Engineer: A helical surface crowded with charged and polar side chains is already well served by water, so a binder has to replace whatever interactions it displaces. Our target is a four helix bundle protein from Planctomycetota, possibly just one domain of it.

The target sequence is: MGGKDFEELEVYQVGRRFRRAIYALSRSLPEAERFVLAQQMRRAALSVTNNIAEGHGIYTFKQNIAYLHRSRGGVCELRGDLNACEDEGYASEEQLQPLRAMAVRLTKLIDGYIRYLRARMNDS

The starting nanobody, numbered sequentially rather than by an antibody scheme, is: QVQLQESGGGSVQAGGSLTLSCAASGYTGRIKATGWFRQAPGKENEGVAAIHTADGDTTYADSVKGRFTISRDNAKDTVYLRMNSLKPEDTAIYYCASLIFNRRTLSSRYYWGQGTQVTVSS

Co-folded model of the target and the binder:
């Protein structure tokens, strides 16, 4: 019955909700954006959750933390994409605020999980 | 100070080939993706192809699939569009554009080249 424990992590569950919200926003962008901004948003969102899942499957704390840093970087890049959406007038503040709040929460969860893993690594 | 320099445009007969280049310089941050766009007289700007830096994945417009290939030379910060089996309908000004993320400002912005003409004669 292995293979589902990363799905129980709060960081993964919040990341999954964030990815769904980013995908929804990306579909509302102008057609020309499907080649660059919209596709980049979807790729980064998928990468966030995939890195959490892949890191969780690694046997070493050090490697898991490296994957979580990649996820954190992806969240940061998505915040930049939300700013691009605002600058181009593709989304209102009302649409963007929930996504920005999710990005902040997800960053805090990733950082907390990294701290937990580092404490476990040092206690070993 | 960001510059995207296109080159390789010109005139060819139908069935011919051209390769466009887009060289990036003067940027701070990370190029997330680079795409080629085109605008024919009297038509809207349309996406042609894009390549994404992190995984090298590509996207093509249906009208160019199987004929055009986008690629990136990481060492030179240059993106290429190889255009084979050109048709008169491919005649347009071709622009490259890069989406560049700046970690300091937490902002992604598009930067555009000046365009290069491609003309395909019957």
């Amino acid at each position: 019955m292995g293979g589902k424990d990363f799905e129980e992590l709060e960081v993964y569950q919040v990341g999954r909700r964030f990815r769904r919200a980013i995908y929804a926003l990306s579909r509302s962008l102008p057609e020309a954006e499907r080649f660059v901004l919209a596709q980049q948003m979807r790729r980064a969102a998928l990468s966030v959750t995939n890195n959490i899942a892949e890191g969780h499957g690694i046997y070493t704390f050090k490697q898991n933390i490296a994957y979580l840093h990649r996820s954190r970087g992806g969240v940061c890049e998505l915040r930049g994409d939300l700013n691009a959406c605002e600058d181009e007038g593709y989304a209102s503040e009302e649409q963007l605020q929930p996504l920005r709040a999710m990005a902040v929460r997800l960053t805090k969860l990733i950082d907390g999980y990294i701290r937990y893993l580092r404490a476990r690594m040092n206690d070993s | 100070q960001v510059q995207l320099q296109e080159s390789g445009g010109g005139s060819v007969q139908a069935g011919g080939s051209l390769t466009l280049s887009c060289a990036a310089s003067g940027y701070t941050g990370r190029i997330k993706a680079t795409g080629w766009f085109r605008q024919a007289p009297g038509k809207e700007n349309e996406g042609v192809a894009a390549i994404h830096t992190a995984d090298g994945d590509t996207t093509y417009a249906d009208s160019v699939k199987g004929r055009f290939t986008i690629s990136r030379d990481n060492a030179k910060d240059t993106v290429y569009l190889r255009m084979n089996s050109l048709k008169p309908e491919d005649t347009a000004i071709y622009y490259c554009a890069s989406l560049i993320f700046n970690r300091r400002t937490l902002s992604s912005r598009y930067y555009w080249g000046q365009g290069t003409q491609v003309t395909v004669s019957s």

Analyst: Every structure and binding change here is a model's prediction, not an observation. The starting nanobody has no reliable placement on the target.

Engineer: Take serine in place of the binder's Asp55 in CDR2, with leucine for Phe101 and valine for Thr105 in CDR3. Does this variant bind less well than the start?

Analyst: Yes, it is predicted to bind less well. Neither design docks convincingly, so contacts cannot say why.

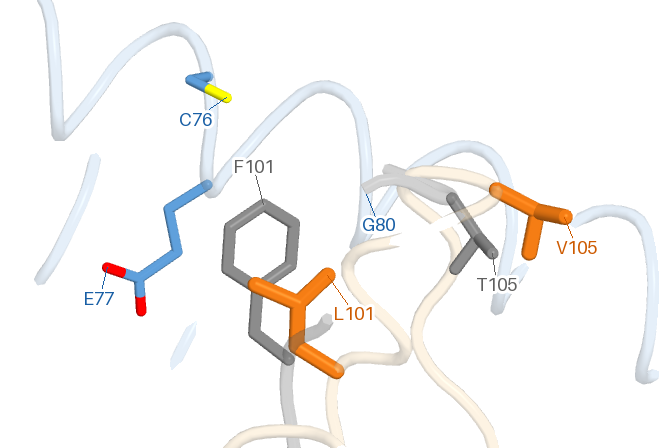
Leucine for Phe101 and valine for Thr105 near target Cys76, Glu77 and Gly80, with old side chains gray, new ones orange and target residues blue. Throughout, dashed lines are the polar contacts of just the one model drawn; only those that persist from model to model count as bonds in the text.

Engineer: Assess leucine in place of Lys32 in CDR1, aspartate for His52 in CDR2 and isoleucine for Tyr110 in CDR3.

Analyst: That variant is likely to lose affinity. Its placement stays uncertain, and no single mutation can be blamed.

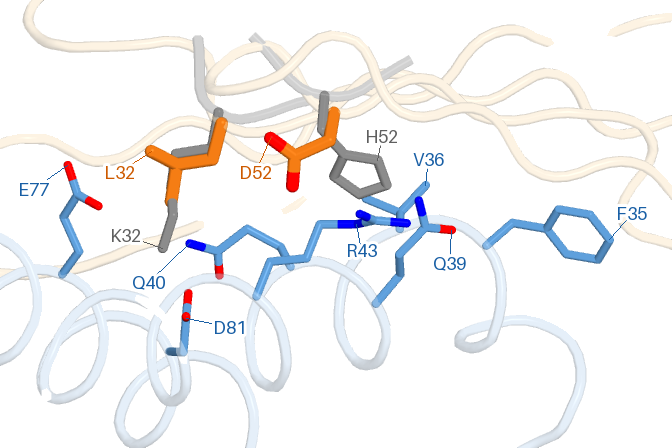
Aspartate for His52 and leucine for Lys32, with target Val36, Gln40, Arg43 and Glu77.

Engineer: Do glycine in place of Leu106, arginine for Ser108 and isoleucine for Tyr110, all in CDR3, make a gain-of-binding variant?

Analyst: No, the model has it losing binding, again without a dependable interface to interpret.

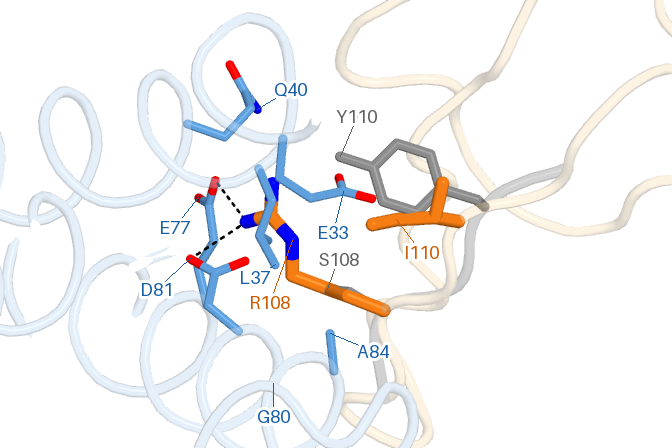
Arginine for Ser108 and isoleucine for Tyr110, with target Glu33, Leu37 and Asp81.

Engineer: Does glutamine in place of Leu106, alone, weaken binding?

Analyst: Yes, it is expected to. The side chain becomes polar, but with the nanobody still unplaced, the cause is unclear.

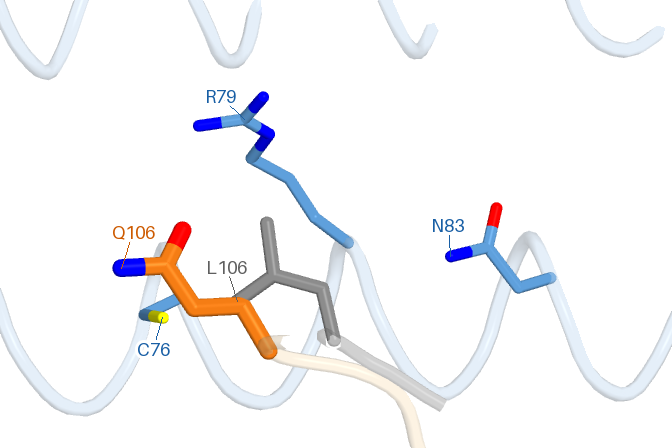
Glutamine for Leu106, with target Cys76, Arg79 and Asn83.

Engineer: Is affinity likely to rise or fall with tyrosine in place of Gly35 in CDR1, plus serine for Phe101 and glutamine for Arg103 in CDR3?

Analyst: It is predicted to fall. No trustworthy pose emerges, and the start remains the best design so far.

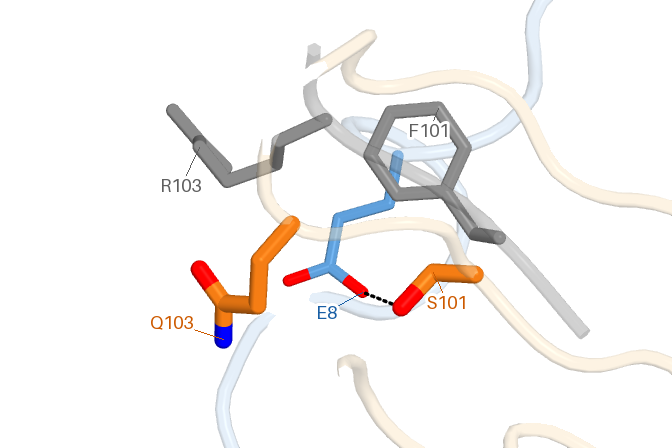
Serine for Phe101 and glutamine for Arg103 with target Glu8, the old binder laid onto the new pose.

Engineer: Do phenylalanine in place of His52, arginine for Ala54 and glutamine for Asp57, all in CDR2, count as a gain of binding?

Analyst: Yes, a large predicted gain, and a defined interface appears. Phe52 rests against target Val36, Gln39, Gln40 and Arg43. Arg54 lies on target Ala44 and forms a salt bridge with Glu77, while Gln57 only grazes Arg43. A buried ring beside a charge pair plausibly anchors the loop, though the mutations arrive together. All three carry forward.

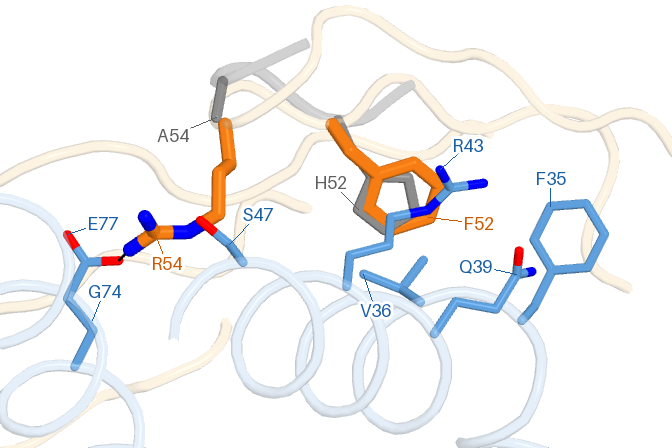
Phenylalanine for His52 and arginine for Ala54, with target Val36, Gln39, Arg43 and Glu77.

Engineer: With tryptophan in place of Phe52, does the variant bind less well than the best design so far?

Analyst: Yes, far less well in the model. The defined pose is lost, suggesting that the larger ring does not fit where phenylalanine sits.

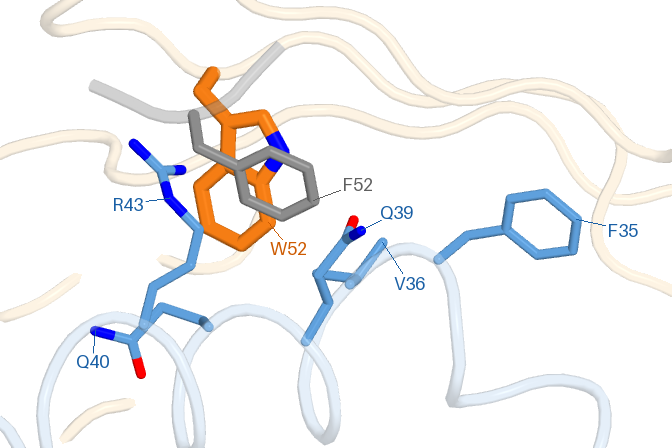
Tryptophan for Phe52, with target Phe35, Val36, Gln39, Gln40 and Arg43.

Engineer: Assess serine in place of Arg54, with arginine for Ser107 and phenylalanine for Ser108 in CDR3.

Analyst: It is likely to lose much of its affinity. Ser54 hydrogen-bonds to target Arg43 but gives up the Glu77 salt bridge. Phe108 gains packing but drops a backbone hydrogen bond with target Gly80, and the binder's Lys32 switches from target Asp81 to Glu77. Arg107 pairs with target Asp87, yet the new contacts apparently cannot repay the losses.

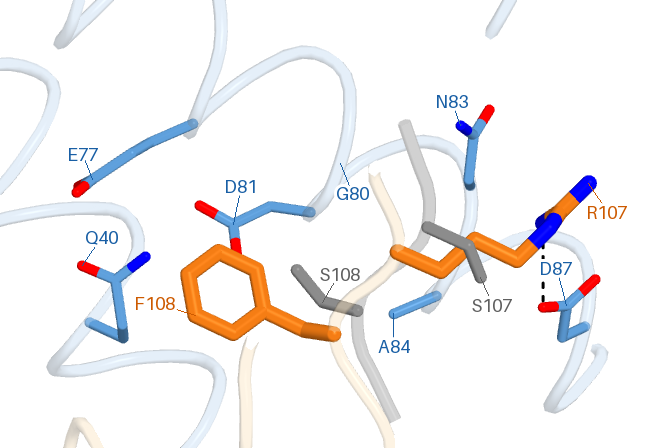
Phenylalanine for Ser108 and arginine for Ser107, with target Gly80, Asp81, Asn83 and Asp87.

Engineer: Should leucine in place of Lys32, alone, be considered a gain-of-binding variant?

Analyst: Yes, it is computed to gain binding, and it is kept. Lysine touches target Gln40, bonds to the Glu77 backbone and pairs with Asp81. Leucine simply packs against Gln40 and Glu77, and the binder's Leu99 now reaches target Val36. Perhaps the lysine's polar bonds never covered the cost of stripping water from its charge.

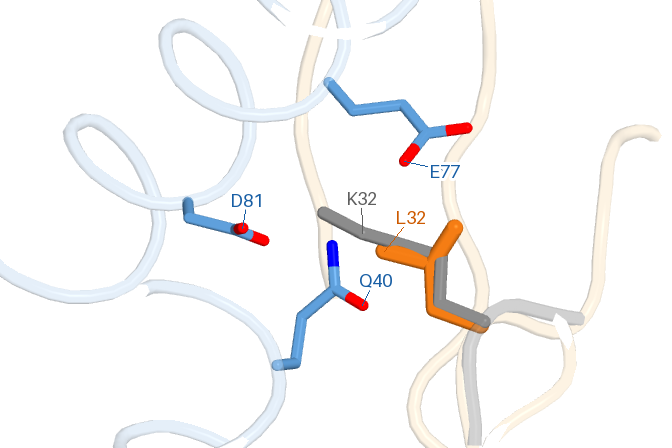
Leucine for Lys32, with target Gln40, Glu77 and Asp81.

Engineer: Does leucine in place of Phe101, alone, bind less well?

Analyst: No, it is predicted to bind better, and it carries forward. The ring covers target Cys76, Glu77 and Gly80, whereas leucine meets only Glu77, so the contacts do not explain the gain. Like Leu32, this mutation also appears in a losing combination on the undocked start, so context seems to matter.

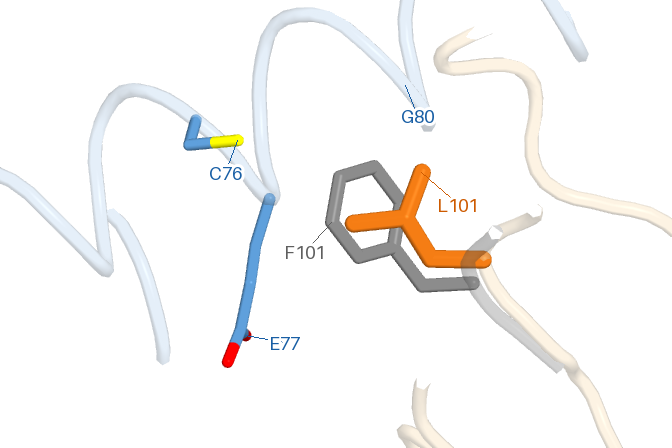
Leucine for Phe101, with target Cys76, Glu77 and Gly80.

Engineer: Assess leucine in place of Phe52, aspartate for Ser108 and asparagine for Tyr110.

Analyst: A large loss of affinity is likely, and the pose becomes unreliable. The variant removes the Phe52 ring and Tyr110's contacts with target Glu33, Val36 and Leu37. It also puts an acid where serine hydrogen-bonds to target Asp81, inviting repulsion. Their shares cannot be separated.

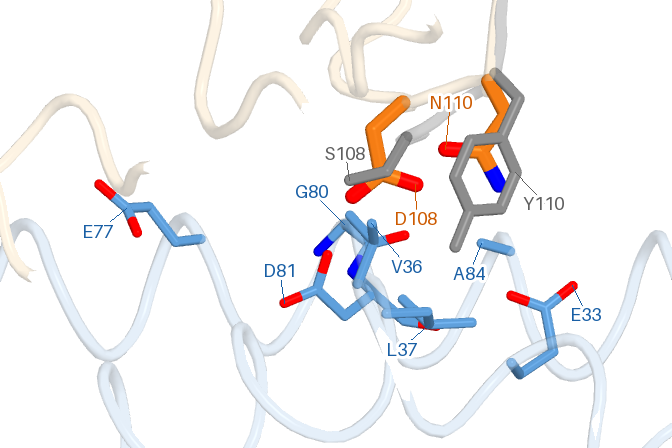
Aspartate for Ser108 and asparagine for Tyr110 on the earlier design's pose, with target Glu33, Leu37 and Asp81.

Engineer: Do aspartate in place of Gly35, tyrosine for Phe52 and asparagine for Asp55 give a gain of binding?

Analyst: No, predicted binding drops sharply, with no credible placement. Gly35 skims target Val36, a poor neighbor for an acid. Tyrosine adds a hydroxyl to a closely packed ring, and asparagine cannot keep Asp55's salt bridge with target Arg43. Any of these could be responsible.

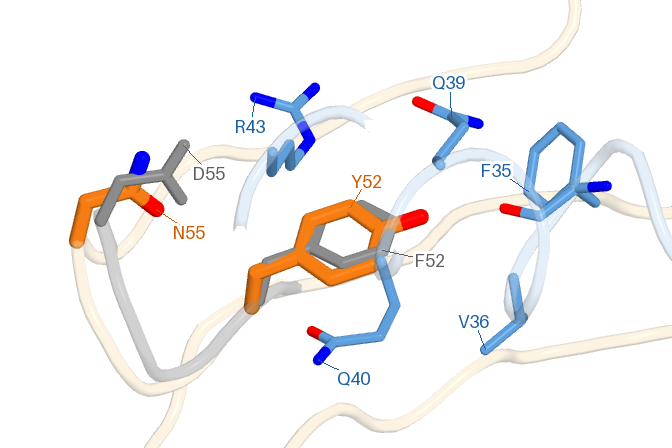
Tyrosine for Phe52 and asparagine for Asp55 on the earlier design's pose, with target Val36, Gln39 and Arg43.

Engineer: Does the variant with alanine in place of Leu32, glycine for Ala33 in CDR1 and arginine for Ser107 bind less well?

Analyst: Yes, it is expected to bind far less well. Arg107 turns a hydrogen bond with target Asp87 into a salt bridge and reaches Asn83. However, Ala32 no longer touches target Glu77, and Arg54 leaves target Ala44. Gly33 still brushes target Val36 but may loosen the loop. Lost packing is a plausible cause, although Arg107 is not cleared.

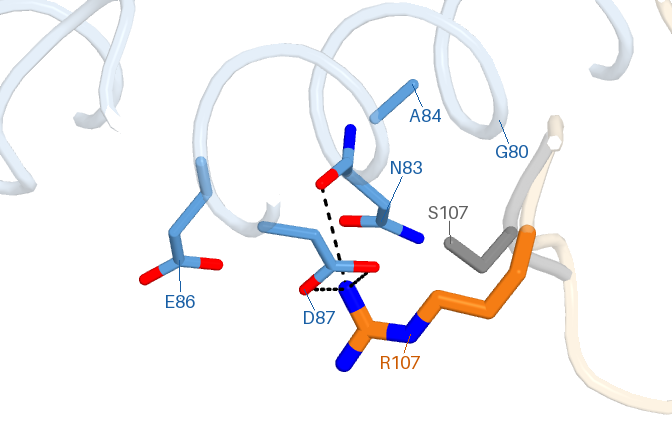
Arginine for Ser107, with target Asn83, Glu86 and Asp87.

Engineer: Is leucine in place of Arg54 likely to gain or lose affinity?

Analyst: It is likely to lose a great deal. Despite the nearby positive charge of target Arg70, arginine hydrogen-bonds to that residue's backbone and to Ser47, and pairs with Glu77. Leucine only packs on target Arg43, Ala44 and Ser47. This isolated mutation suggests that the position needs arginine's reach and polar tip.

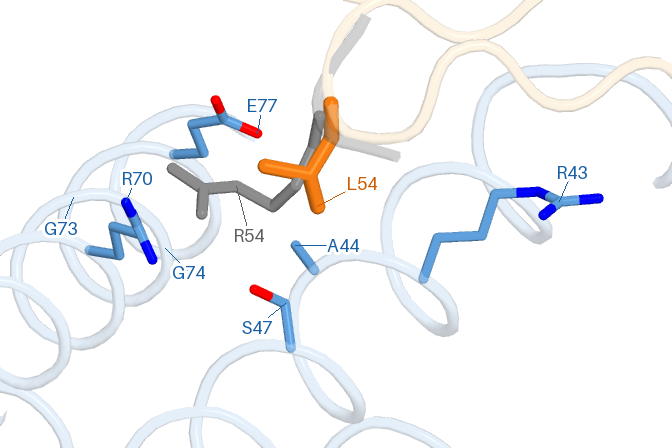
Leucine for Arg54, with target Ala44, Ser47, Arg70 and Glu77.

Engineer: Do lysine in place of Arg30 in CDR1, glutamine for Leu106 and threonine for Tyr110 make a gain-of-binding variant?

Analyst: Yes, the model predicts a gain, and all three are kept. Lys30 preserves a salt bridge with target Glu77, and Gln106 preserves a backbone hydrogen bond to target Asn83. Thr110 gives up the tyrosine's packing and hydrogen bonds, merely grazing target Glu33. These contacts offer no clear reason for the improvement.

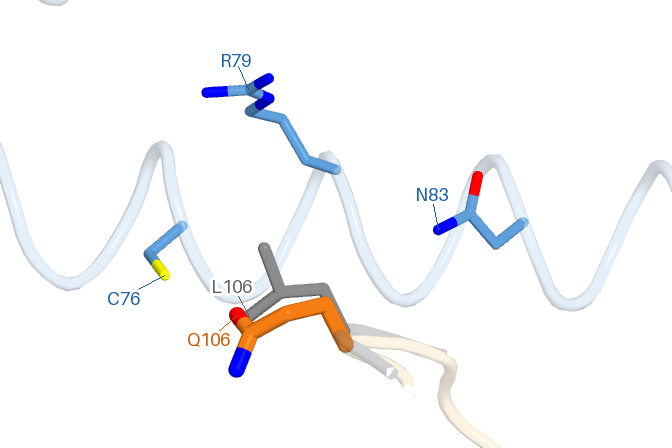
Glutamine for Leu106, with target Cys76, Arg79 and Asn83.

Engineer: Does phenylalanine in place of Leu99, in CDR3, weaken binding?

Analyst: Yes, according to the prediction. The ring keeps leucine's contacts with target Leu37 and Gln40 and extends to Asp81 and Ala84, but the binder's Ser108 loses its hydrogen bond to Asp81. The extra bulk probably crowds that acid.

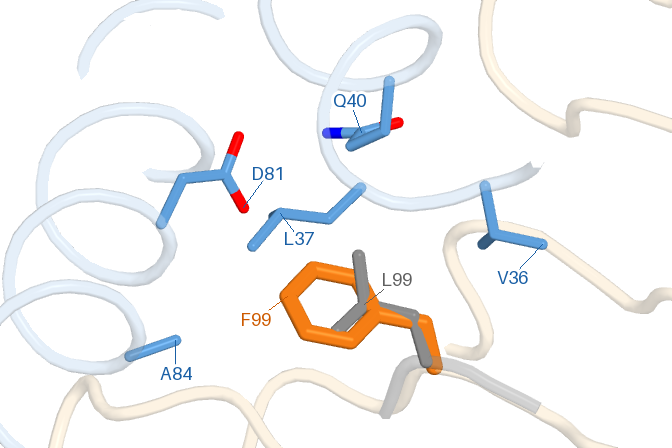
Phenylalanine for Leu99, with target Leu37, Gln40, Asp81 and Ala84.

Engineer: Assess aspartate in place of Gln57.

Analyst: Affinity is expected to hold, so Gln57 stays. Slight contact with target Arg43 becomes a salt bridge, while the binder's framework Ala61 loses touch with target Phe35. These may cancel, or Arg43 may gain little from another acid when it already has Asp55.

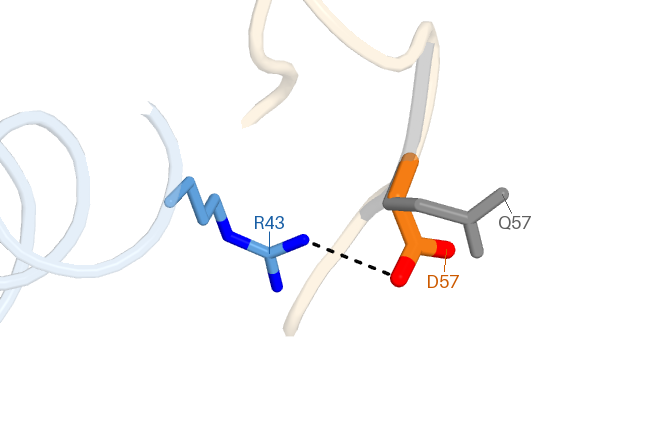
Aspartate for Gln57, with target Arg43.

Engineer: Should arginine in place of Lys30 be considered a gain of binding?

Analyst: No, it is predicted to be neutral, and lysine stays. Either side chain pairs with target Glu77. That suggests the earlier joint gain comes from Gln106, Thr110 or both.

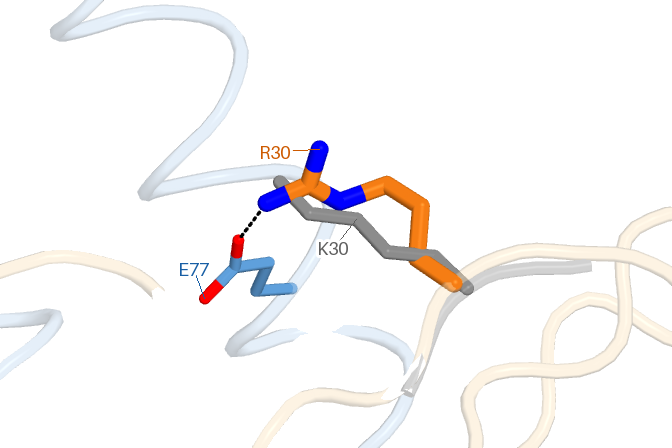
Arginine for Lys30, with target Glu77.

Engineer: Which design is best overall?

Analyst: The one with Lys30, Leu32, Phe52, Arg54, Gln57, Leu101, Gln106 and Thr110. It is predicted to bind far better than the start, with a confidently modelled interface.

Its sequence is: QVQLQESGGGSVQAGGSLTLSCAASGYTGKILATGWFRQAPGKENEGVAAIFTRDGQTTYADSVKGRFTISRDNAKDTVYLRMNSLKPEDTAIYYCASLILNRRTQSSRTYWGQGTQVTVSS

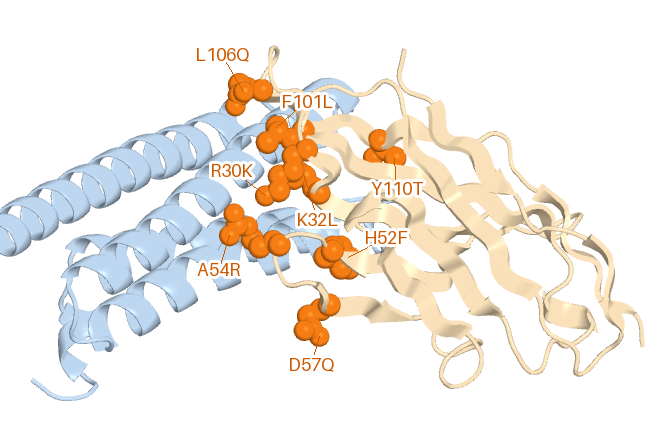
The whole final complex, target pale blue and binder pale orange, with side chains that differ from the start as orange spheres.

Engineer: What does this target want from a binder?

Analyst: The predictions favor a CDR2 anchor: phenylalanine at 52 against target Val36, Gln39, Gln40 and Arg43, and arginine at 54 reaching target Ser47, the Arg70 backbone and Glu77. Around it, they favor leucines at 32, 99 and 101 over the charged or aromatic alternatives. Lysine or arginine at 30 suits target Glu77, Asp55 pairs with target Arg43, and Ser108 bonds to target Gly80 and Asp81, though the last two are never changed alone. The binder's Phe37, Ala50, Thr59 and Ala61 cover target Phe35.

They disfavor a bigger ring at 52, leucine at 54 and extra bulk at 99. They also caution against choosing by added contacts, since a new salt bridge can bring nothing and a smaller side chain can improve modelled binding.